An isoleucine near the start of a helix sat at the centre of this site, with side chains from a loop and two helices of the binder gathered around it. It belonged to a bacterial protein annotated as a predicted endonuclease of the GIY-YIG superfamily, of which the target sequence may be one domain. The binder was a minibinder of 67 residues.

Target sequence: MYCRCFYVYMLTNKTNSVIYTGVTNNLVRRVFEHKRKWTKGFTEKYNVDKLVYYEVFDHIEMAIRREKQIKGYTRNKKEDLINAVNPVKEELYHNGHITKLPSQNKDTNPSLRGPSRGLSL

Starting binder: MSDLDLSFEEYMRAFYRAARRAGSNVDLDYDPDDPDDIAEVLSEMYDFMSDPDMRRAIRRYIRRLRQ

Structure prediction before any mutation:
């Protein structure tokens, strides 16, 4: 499946006590890099590398806006998002593949949504 | 500044600075040797950036890539 998609994703540590939220256009590679600690910083320092949640967007602006919204949530509200689709907080990354989540979001992103147009810029 | 003429890497740095100011951990993959990939990334930057001079410069750069 070919997707020029953007992802808002959440990583947690082994005990599910720390949540990191990020945005990328290549979720498989980004999670791999976090697991290999190739990116220095917060996730490397606190061993935050378990993928527990993601949402898919057609455009980066929408993904960044959602990321900002999620970062403003309380811990409980972030947990509610995760629990709706992954209540056991299992790892979603497996050998270069991402587990497909059931219904990831309500279809309420209004902006650039059109019928599937197959257009390029 | 209608005469902005930056390298692709300089546009990427400006994008990341703007994104970090917005509190984003965005990190994008692209092939720097593939003009179509660069143009797509720039097109997404264009939609994100609000500065009219920056938007104009990005559009001009995309046009040059497509010549």
């Amino acid at each position: 499946m070919y997707c020029r998609c953007f992802y808002v994703y959440m990583l947690t540590n082994k005990t599910n006590s720390v949540i990191y939220t990020g945005v990328t256009n290549n979720l498989v590679r980004r999670v791999f890099e976090h697991k290999r600690k190739w990116t220095k910083g917060f996730t490397e320092k606190y061993n935050v590398d378990k993928l527990v949640y993601y949402e898919v967007f057609d455009h980066i602006e929408m993904a960044i806006r959602r990321e900002k919204q999620i970062k403003g949530y309380t811990r409980n509200k972030k947990e509610d998002l995760i629990n709706a689709v992954n209540p056991v907080k299992e790892e979603l990354y497996h050998n270069g593949h991402i587990t497909k989540l059931p219904s990831q979001n309500k279809d309420t992103n209004p902006s650039l949504r059109g019928p599937s147009r197959g257009l390029s810029l | 500044m209608s005469d902005l003429d930056l390298s692709f890497e300089e546009y990427m740095r400006a994008f990341y600075r703007a994104a970090r100011r917005a509190g984003s951990n965005v990190d994008l993959d692209y092939d720097p040797d593939d003009p179509d990939d660069i143009a797509e990334v720039l097109s997404e930057m264009y939609d994100f950036m609000s500065d009219p001079d920056m938007r104009r410069a990005i559009r001009r750069y995309i046009r040059r890539l497509r010549q």

All structures and changes in binding described here were computed, and none was checked by measurement.

That isoleucine was the target's Ile60. The binder's loop from Gly23 to Asp29 ran along a nearby target strand, its second helix covered the target's Phe6, His59 and Ile60, and its third helix reached the target's C-terminal tail. Each step edited the best design so far, called the template.

The first step put histidine in place of the binder's Ser24, a loop residue hydrogen-bonded to the target's Glu67. With this edit, predicted affinity fell sharply. The variant could not be placed on the target with confidence, so its contacts were unknown, but a ring may have been too bulky where a small hydroxyl had served.

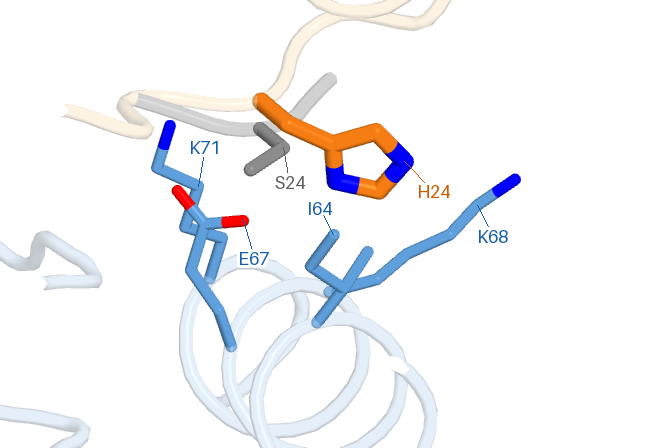
Histidine (orange) in place of the binder's Ser24 (gray), with the target's Ile64, Glu67, Lys68 and Lys71 in blue. Each close-up shows one of several predicted models, with close polar atoms joined by dashes; a bond that most other predictions lack is treated as absent in the text.

Next came tyrosine in place of the binder's Asn25, which lay against the target's Tyr20 and hydrogen-bonded to the backbone of Thr21, while its own backbone bonded to the target's Glu67. The computed verdict: probable impairment. Tyrosine kept the Tyr20 and Glu67 contacts and reached the target's Lys71, but gave up the bond to Thr21. The extra packing apparently did not repay the loss of a short amide suited to a strand edge.

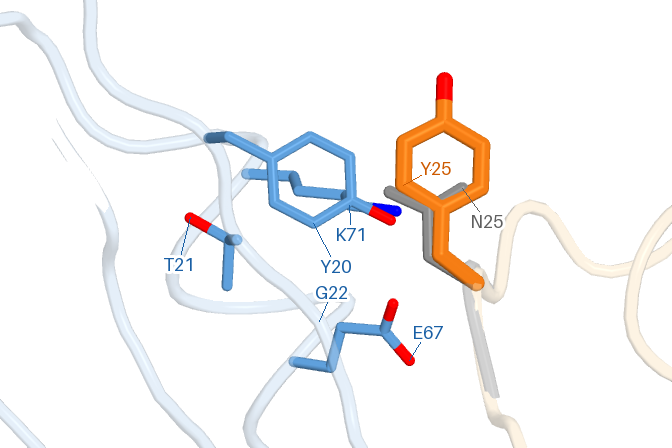
Tyrosine in place of the binder's Asn25, beside the target's Tyr20, Thr21, Glu67 and Lys71.

Proline was then tried in place of the binder's Ser24, the partner of the target's Glu67. After this edit, the binder was expected to show a large loss in affinity. No reliable pose emerged. Proline restricts the backbone and, like histidine, lacks serine's hydroxyl, so both results may reflect a need for that small hydrogen-bond donor.

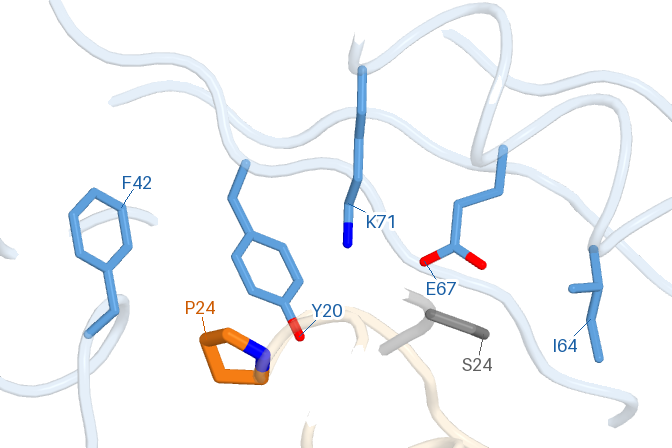
Proline in place of the binder's Ser24, overlaid on the earlier pose near the target's Tyr20, Ile64, Glu67 and Lys71.

The binder's Asp29 hydrogen-bonded through its backbone to the target's Asn25 and rested against the target's Asn26 and Arg29, with a hydrogen bond to the former and a salt bridge to the latter. It was glutamate in place of Asp29 that was evaluated, and the result was modelled as about as tight a binder as the template. Glutamate reproduced all these contacts, suggesting that the site tolerated extra length when the carboxylate remained. The template kept aspartate.

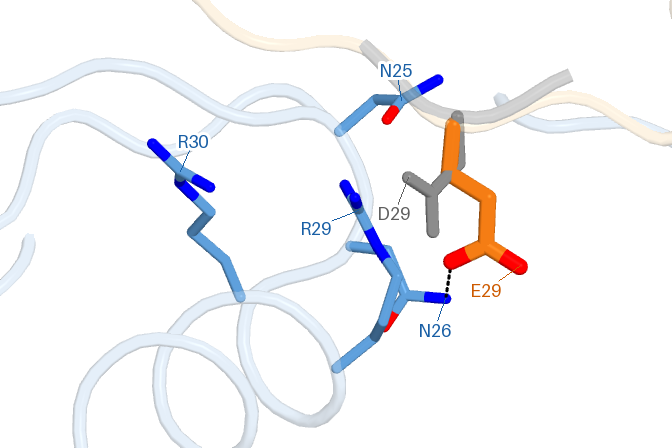
Glutamate in place of the binder's Asp29, with the target's Asn25, Asn26, Arg29 and Arg30.

The following step placed arginine in place of the binder's Leu28, which nestled among the target's Phe6, Asn25 and Ile60. With arginine there, predicted affinity dropped steeply. The new side chain no longer touched Ile60, and the binder's Glu44 lost its packing against Phe6 and its bond to the Ile60 backbone. A long, charged residue probably suited this largely nonpolar spot poorly and unsettled its neighbour.

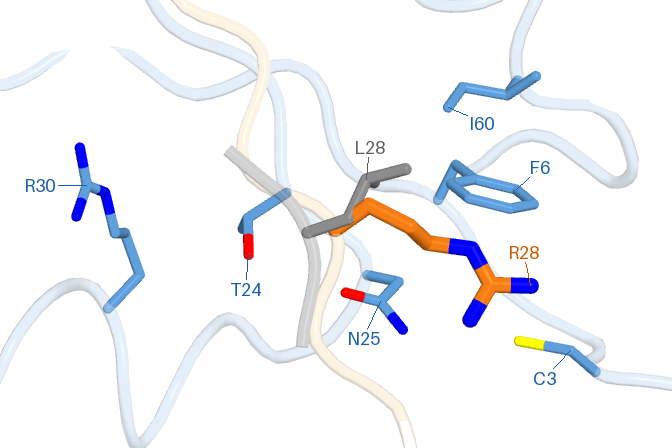
Arginine in place of the binder's Leu28, among the target's Phe6, Asn25, Arg30 and Ile60.

In the binder's third helix, tyrosine went in place of Arg66, which hydrogen-bonded to the backbone of the target's last residue, Leu121. The prediction for this edit: probable impairment, and severe. The complex could not be modelled with confidence. Arginine is a natural partner for a chain's C-terminus, although that peripheral contact hardly explained so large an effect.

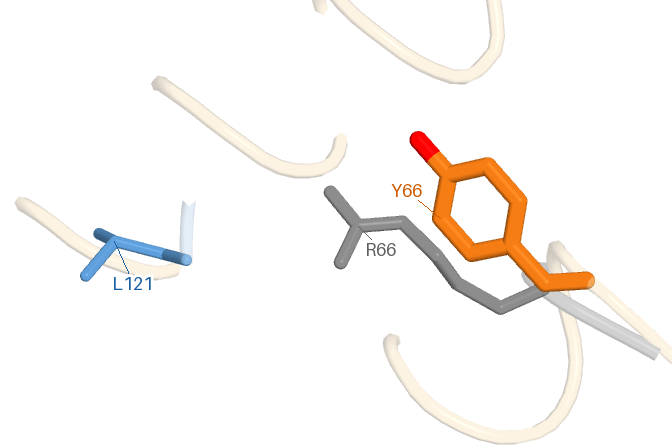
Tyrosine in place of the binder's Arg66, overlaid on the earlier pose beside the target's Leu121.

Glycine in place of Asp29 tested the binder side chain that engaged the target's Asn26 and Arg29. After this edit, the binder showed a computed loss in affinity relative to the template. Only the backbone bond to the target's Asn25 survived here. Elsewhere, the binder's Val26 and Glu40 stopped packing against the target's Ile60 and Arg4, respectively. Since glutamate had been tolerated, the missing carboxylate was a likely cause, perhaps compounded by a more flexible loop.

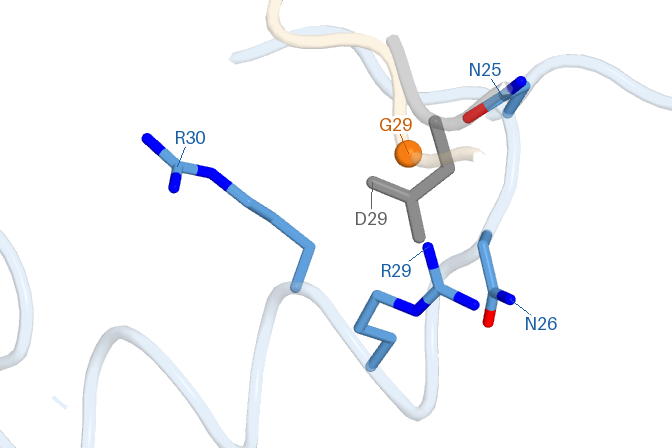
Glycine in place of the binder's Asp29, with the target's Asn25, Asn26, Arg29 and Arg30.

One step combined two binder edits, serine in place of Ala22 and valine in place of Asp27. Ala22 only grazed the target's Lys68. Asp27 made backbone hydrogen bonds with the target's Val23 and Thr24 and a salt bridge with its Arg30, but also sat near its negatively charged Glu33. The pair gave a binder predicted to be tighter than the template, and both edits were carried forward.

Serine still only grazed Lys68. Valine kept the backbone bonds and the packing against Arg30, shedding the salt bridge along with the like-charge encounter. Relief of repulsion and valine's preference for an extended backbone were plausible reasons, but neither edit was tested alone.

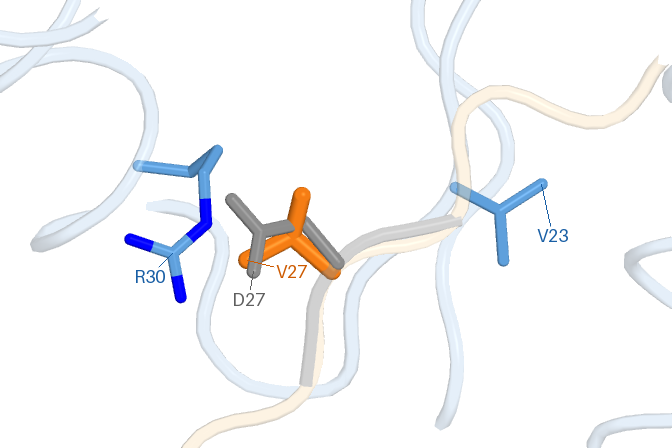
Valine in place of the binder's Asp27, with the target's Val23 and Arg30.

In the binder's second helix, tyrosine went in place of Asp47, which made only glancing contact with the target's Glu61. With this edit, predicted affinity rose, and the variant became the template. Tyrosine lay against Arg117 and Leu121 in the target's tail. The binder's Glu44 also gained a salt bridge to Arg117, and its Tyr46 met Leu121. The ring probably gave the tail a surface to settle on, and removing an acid near Glu61 may have helped.

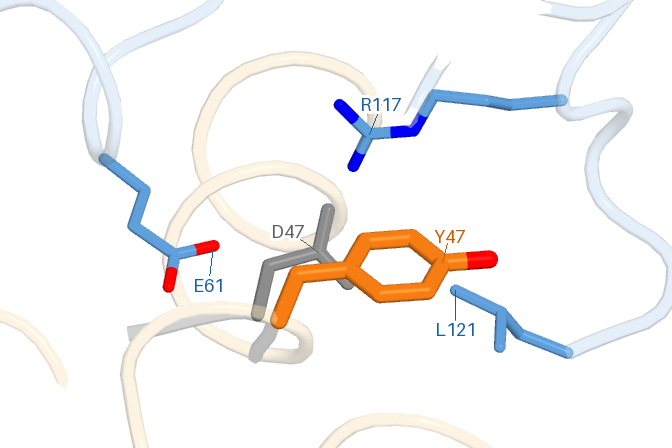
Tyrosine in place of the binder's Asp47, with the target's Glu61, Arg117 and Leu121.

Leucine was next put in place of the binder's Gly23, whose backbone hydrogen-bonded to the target's Lys71. The modelled effect on binding: probable impairment, by a wide margin. No trustworthy pose was available to explain it. A glycine just after a helix often adopts backbone angles that other residues resist, so leucine may have distorted the entry to the loop.

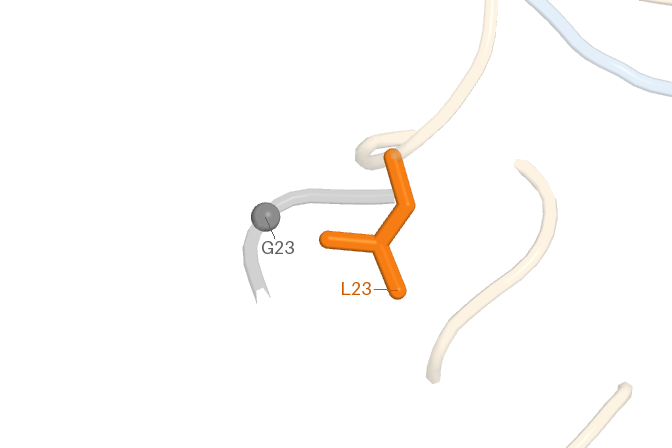
Leucine in place of the binder's Gly23, overlaid on the earlier pose, with no target residue near enough to draw.

Another step paired asparagine in place of the binder's Asp29 with valine in place of its Arg63. In this template, Asp29 formed salt bridges with the target's Arg29 and Arg30 and still bonded to its Asn26, while Arg63 merely brushed the target's Leu121. After these edits, the binder was expected to lose affinity.

Asparagine made neither the salt bridges nor the Asn26 hydrogen bond, and valine found no lasting partner. The binder's Glu44, Tyr46 and Tyr47 also lost contacts with the target's tail. A need for negative charge at position 29 would fit the glutamate and glycine results, though the edit at 63 could have contributed.

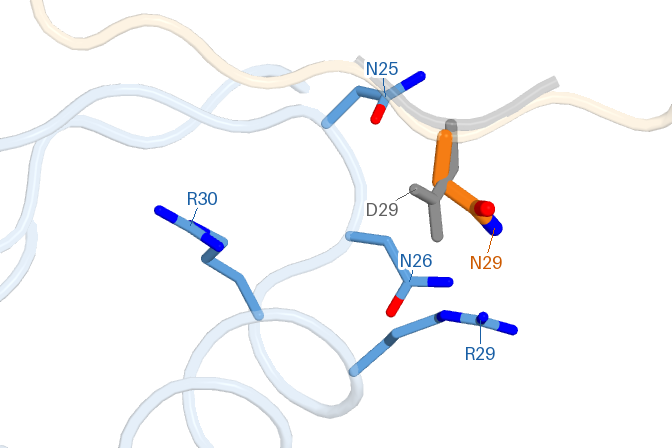
Asparagine in place of the binder's Asp29, with the target's Asn25, Asn26, Arg29 and Arg30.

Tyrosine in place of the binder's Asn25 then came up on the updated template, where the asparagine still touched the target's Tyr20, Thr21 and Glu67. This variant was computed to be a looser binder than the template. As before, it traded the bond to the Thr21 backbone for packing against the target's Lys71, which strengthened the inference that the bond was worth more.

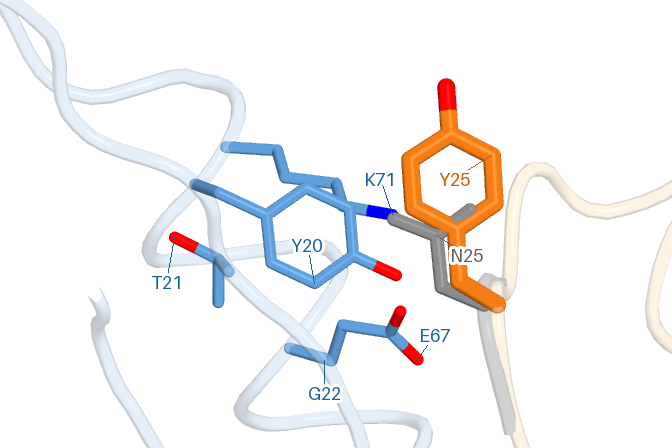
Tyrosine in place of the binder's Asn25, with the target's Tyr20, Thr21, Gly22, Glu67 and Lys71.

Tyrosine was also tried in place of the binder's Leu28, between the target's Phe6, Asn25 and Ile60. With this edit, modelled affinity fell a long way. The ring kept leucine's partners, yet the binder's Asp29 lost its salt bridge to the target's Arg30, and the binder's Tyr46 and Tyr47 parted from the target's Leu121. As with arginine, a larger side chain seemed to fit only by disturbing other parts of the interface.

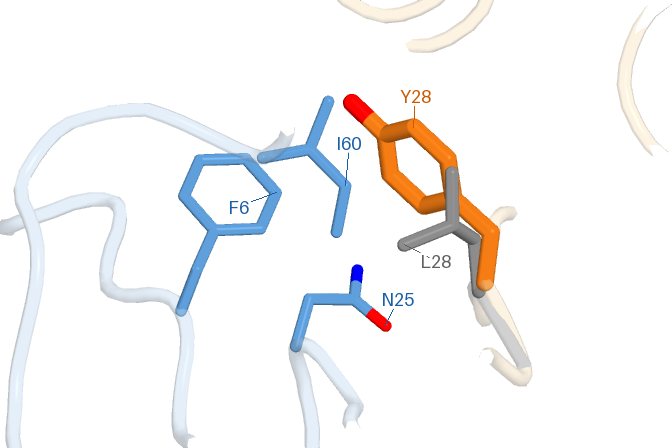
Tyrosine in place of the binder's Leu28, among the target's Phe6, Asn25 and Ile60.

The next edit was serine in place of the binder's Glu44. This glutamate lay across the target's Phe6, His59 and Ile60, hydrogen-bonded to His59 and the Ile60 backbone, and paired with the target's Arg117. The computed reading: probable impairment. Serine retained only the Phe6 contact, and the binder's Val26 came away from Ile60. A carboxylate suits the exposed backbone amides at the start of a helix, and serine was presumably too short to reach them.

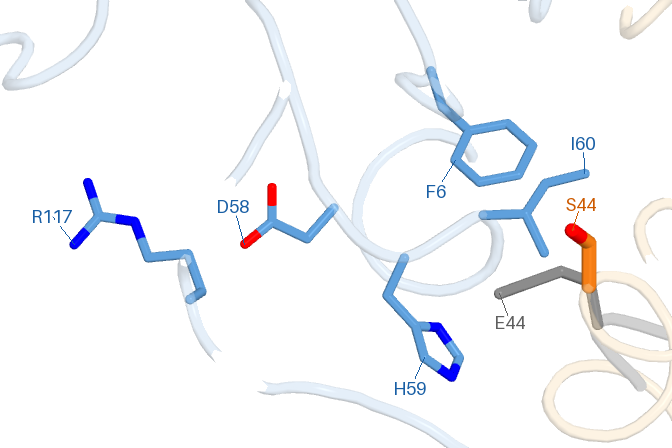
Serine in place of the binder's Glu44, with the target's Phe6, His59, Ile60 and Arg117.

Tyrosine in place of Phe48 added a hydroxyl to a binder ring that rested on the target's Ile64. After this edit, the binder showed a predicted gain in affinity and became the template. The ring stayed on Ile64 and now also touched the target's Glu61. No new hydrogen bond appeared, so the likely benefit was a polar tip extending the contact toward a charged neighbour while the existing packing held.

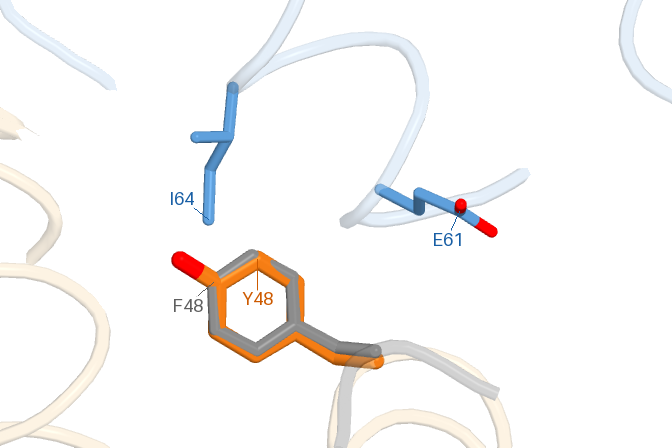
Tyrosine in place of the binder's Phe48, with the target's Glu61 and Ile64.

The binder's Val26 sat in a nonpolar patch formed by the target's Val23, Ile60 and Ile64. It was leucine in place of Val26 that was evaluated, and the result was predicted to bind more loosely than the template. Leucine lost Ile64, as did the binder's Phe15, and the binder's Leu28 lost Ile60. Both side chains are hydrophobic, so the difference probably lay in shape, with compact valine letting its neighbours approach more closely.

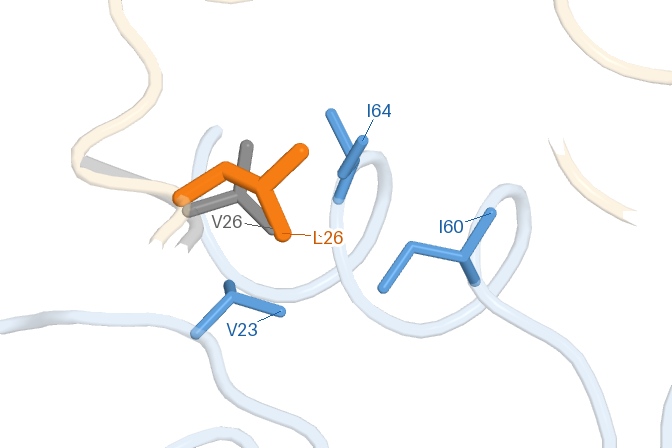
Leucine in place of the binder's Val26, against the target's Val23, Ile60 and Ile64.

Asparagine then went in place of the binder's Glu44, which still covered the target's Phe6 and bonded to its His59 and Ile60, though it no longer paired with its Arg117. With asparagine, expected affinity fell heavily. Only the Phe6 contact remained, and the binder's Val26 again left Ile60. Polarity without glutamate's reach and charge seemed insufficient, but the contacts did not explain why the loss was larger than with serine.

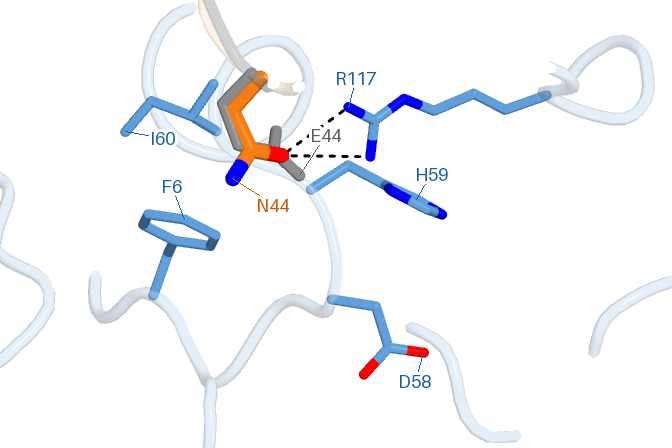
Asparagine in place of the binder's Glu44, with the target's Phe6, Asp58, His59 and Ile60.

Glutamine in place of the binder's Val41 came together with serine in place of its Arg59. Val41 had no consistent target contact, while Arg59 leaned on the target's Leu121. The prediction for the pair: probable impairment. Glutamine scarcely reached the target's Asn25, and serine only skimmed Leu121. The binder's Leu28 exchanged the target's Ile60 for Thr24, and the binder's Tyr46 moved from the target's Leu121 to Leu119. A poorer hold on Ile60 or the tail may have been responsible, but the edits could not be separated.

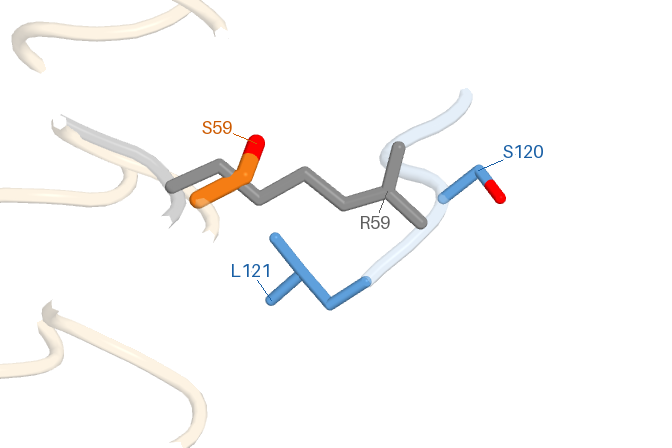
Serine in place of the binder's Arg59, with the target's Ser120 and Leu121.

Valine in place of Glu44 brought a nonpolar side chain to the binder position that bonded to the target's His59 and Ile60. After this edit, the binder showed a large computed loss in affinity. Valine touched the target's Phe6 and Ile60 but made no hydrogen bonds. The binder's Val26 and Leu28 lost Ile60 and its Phe15 lost the target's Ile64, although its Ser22 gained a bond to the target's Lys68. Together with serine and asparagine, this suggested that glutamate's hydrogen bonds helped seat the surrounding nonpolar residues.

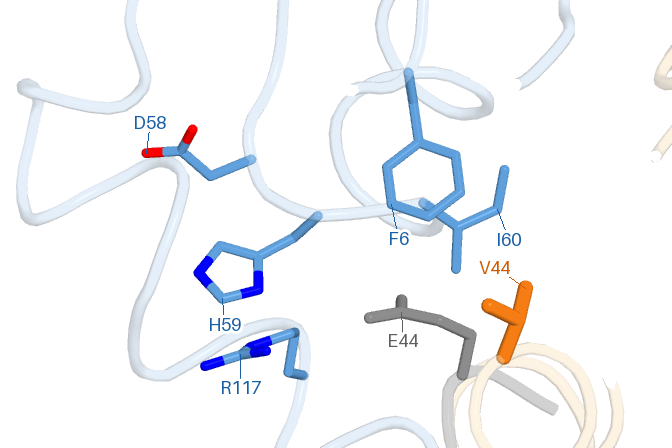
Valine in place of the binder's Glu44, with the target's Phe6, Asp58, His59 and Ile60.

The best design overall carried serine in place of Ala22, valine in place of Asp27, tyrosine in place of Asp47 and tyrosine in place of Phe48. It was predicted to bind far better than the starting design, with a confidently modelled interface.

Final binder: MSDLDLSFEEYMRAFYRAARRSGSNVVLDYDPDDPDDIAEVLSEMYYYMSDPDMRRAIRRYIRRLRQ

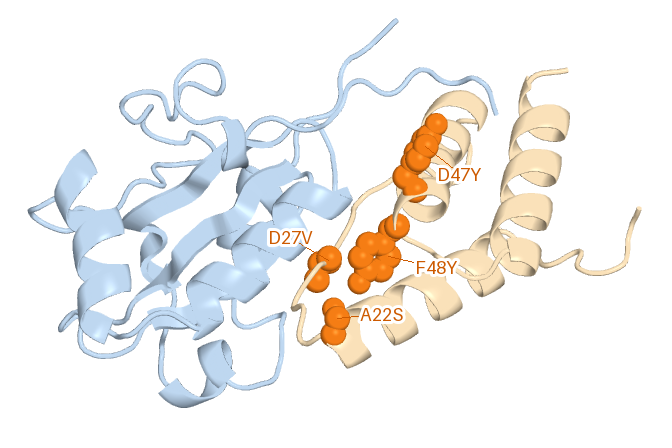
The whole final complex, with the target in pale blue, the binder in pale orange and the side chains that differ from the start as orange spheres.

The predictions favored a binder whose loop lay closely along the target's strand. That meant glycine at binder position 23, serine at 24 for the target's Glu67, and asparagine at 25 for the backbone of its Thr21. Valine at 26 and leucine at 28 fitted the patch around the target's Ile60. Uncharged valine at 27 was favored in company with serine at 22, and either acidic residue at 29 suited the target's nearby arginines.

On the binder's second helix, the predictions favored glutamate at 44, reaching the target's His59 and Ile60 backbone, with tyrosine at 47 for the target's tail and at 48 for its Glu61 and Ile64. They also favored keeping the third helix's arginines near that tail, most clearly Arg66. The edits they argued against were bulky or rigid replacements at binder positions 23 to 25, larger side chains at 26 and 28, loss of the charge at 29, and shorter, uncharged residues at 44.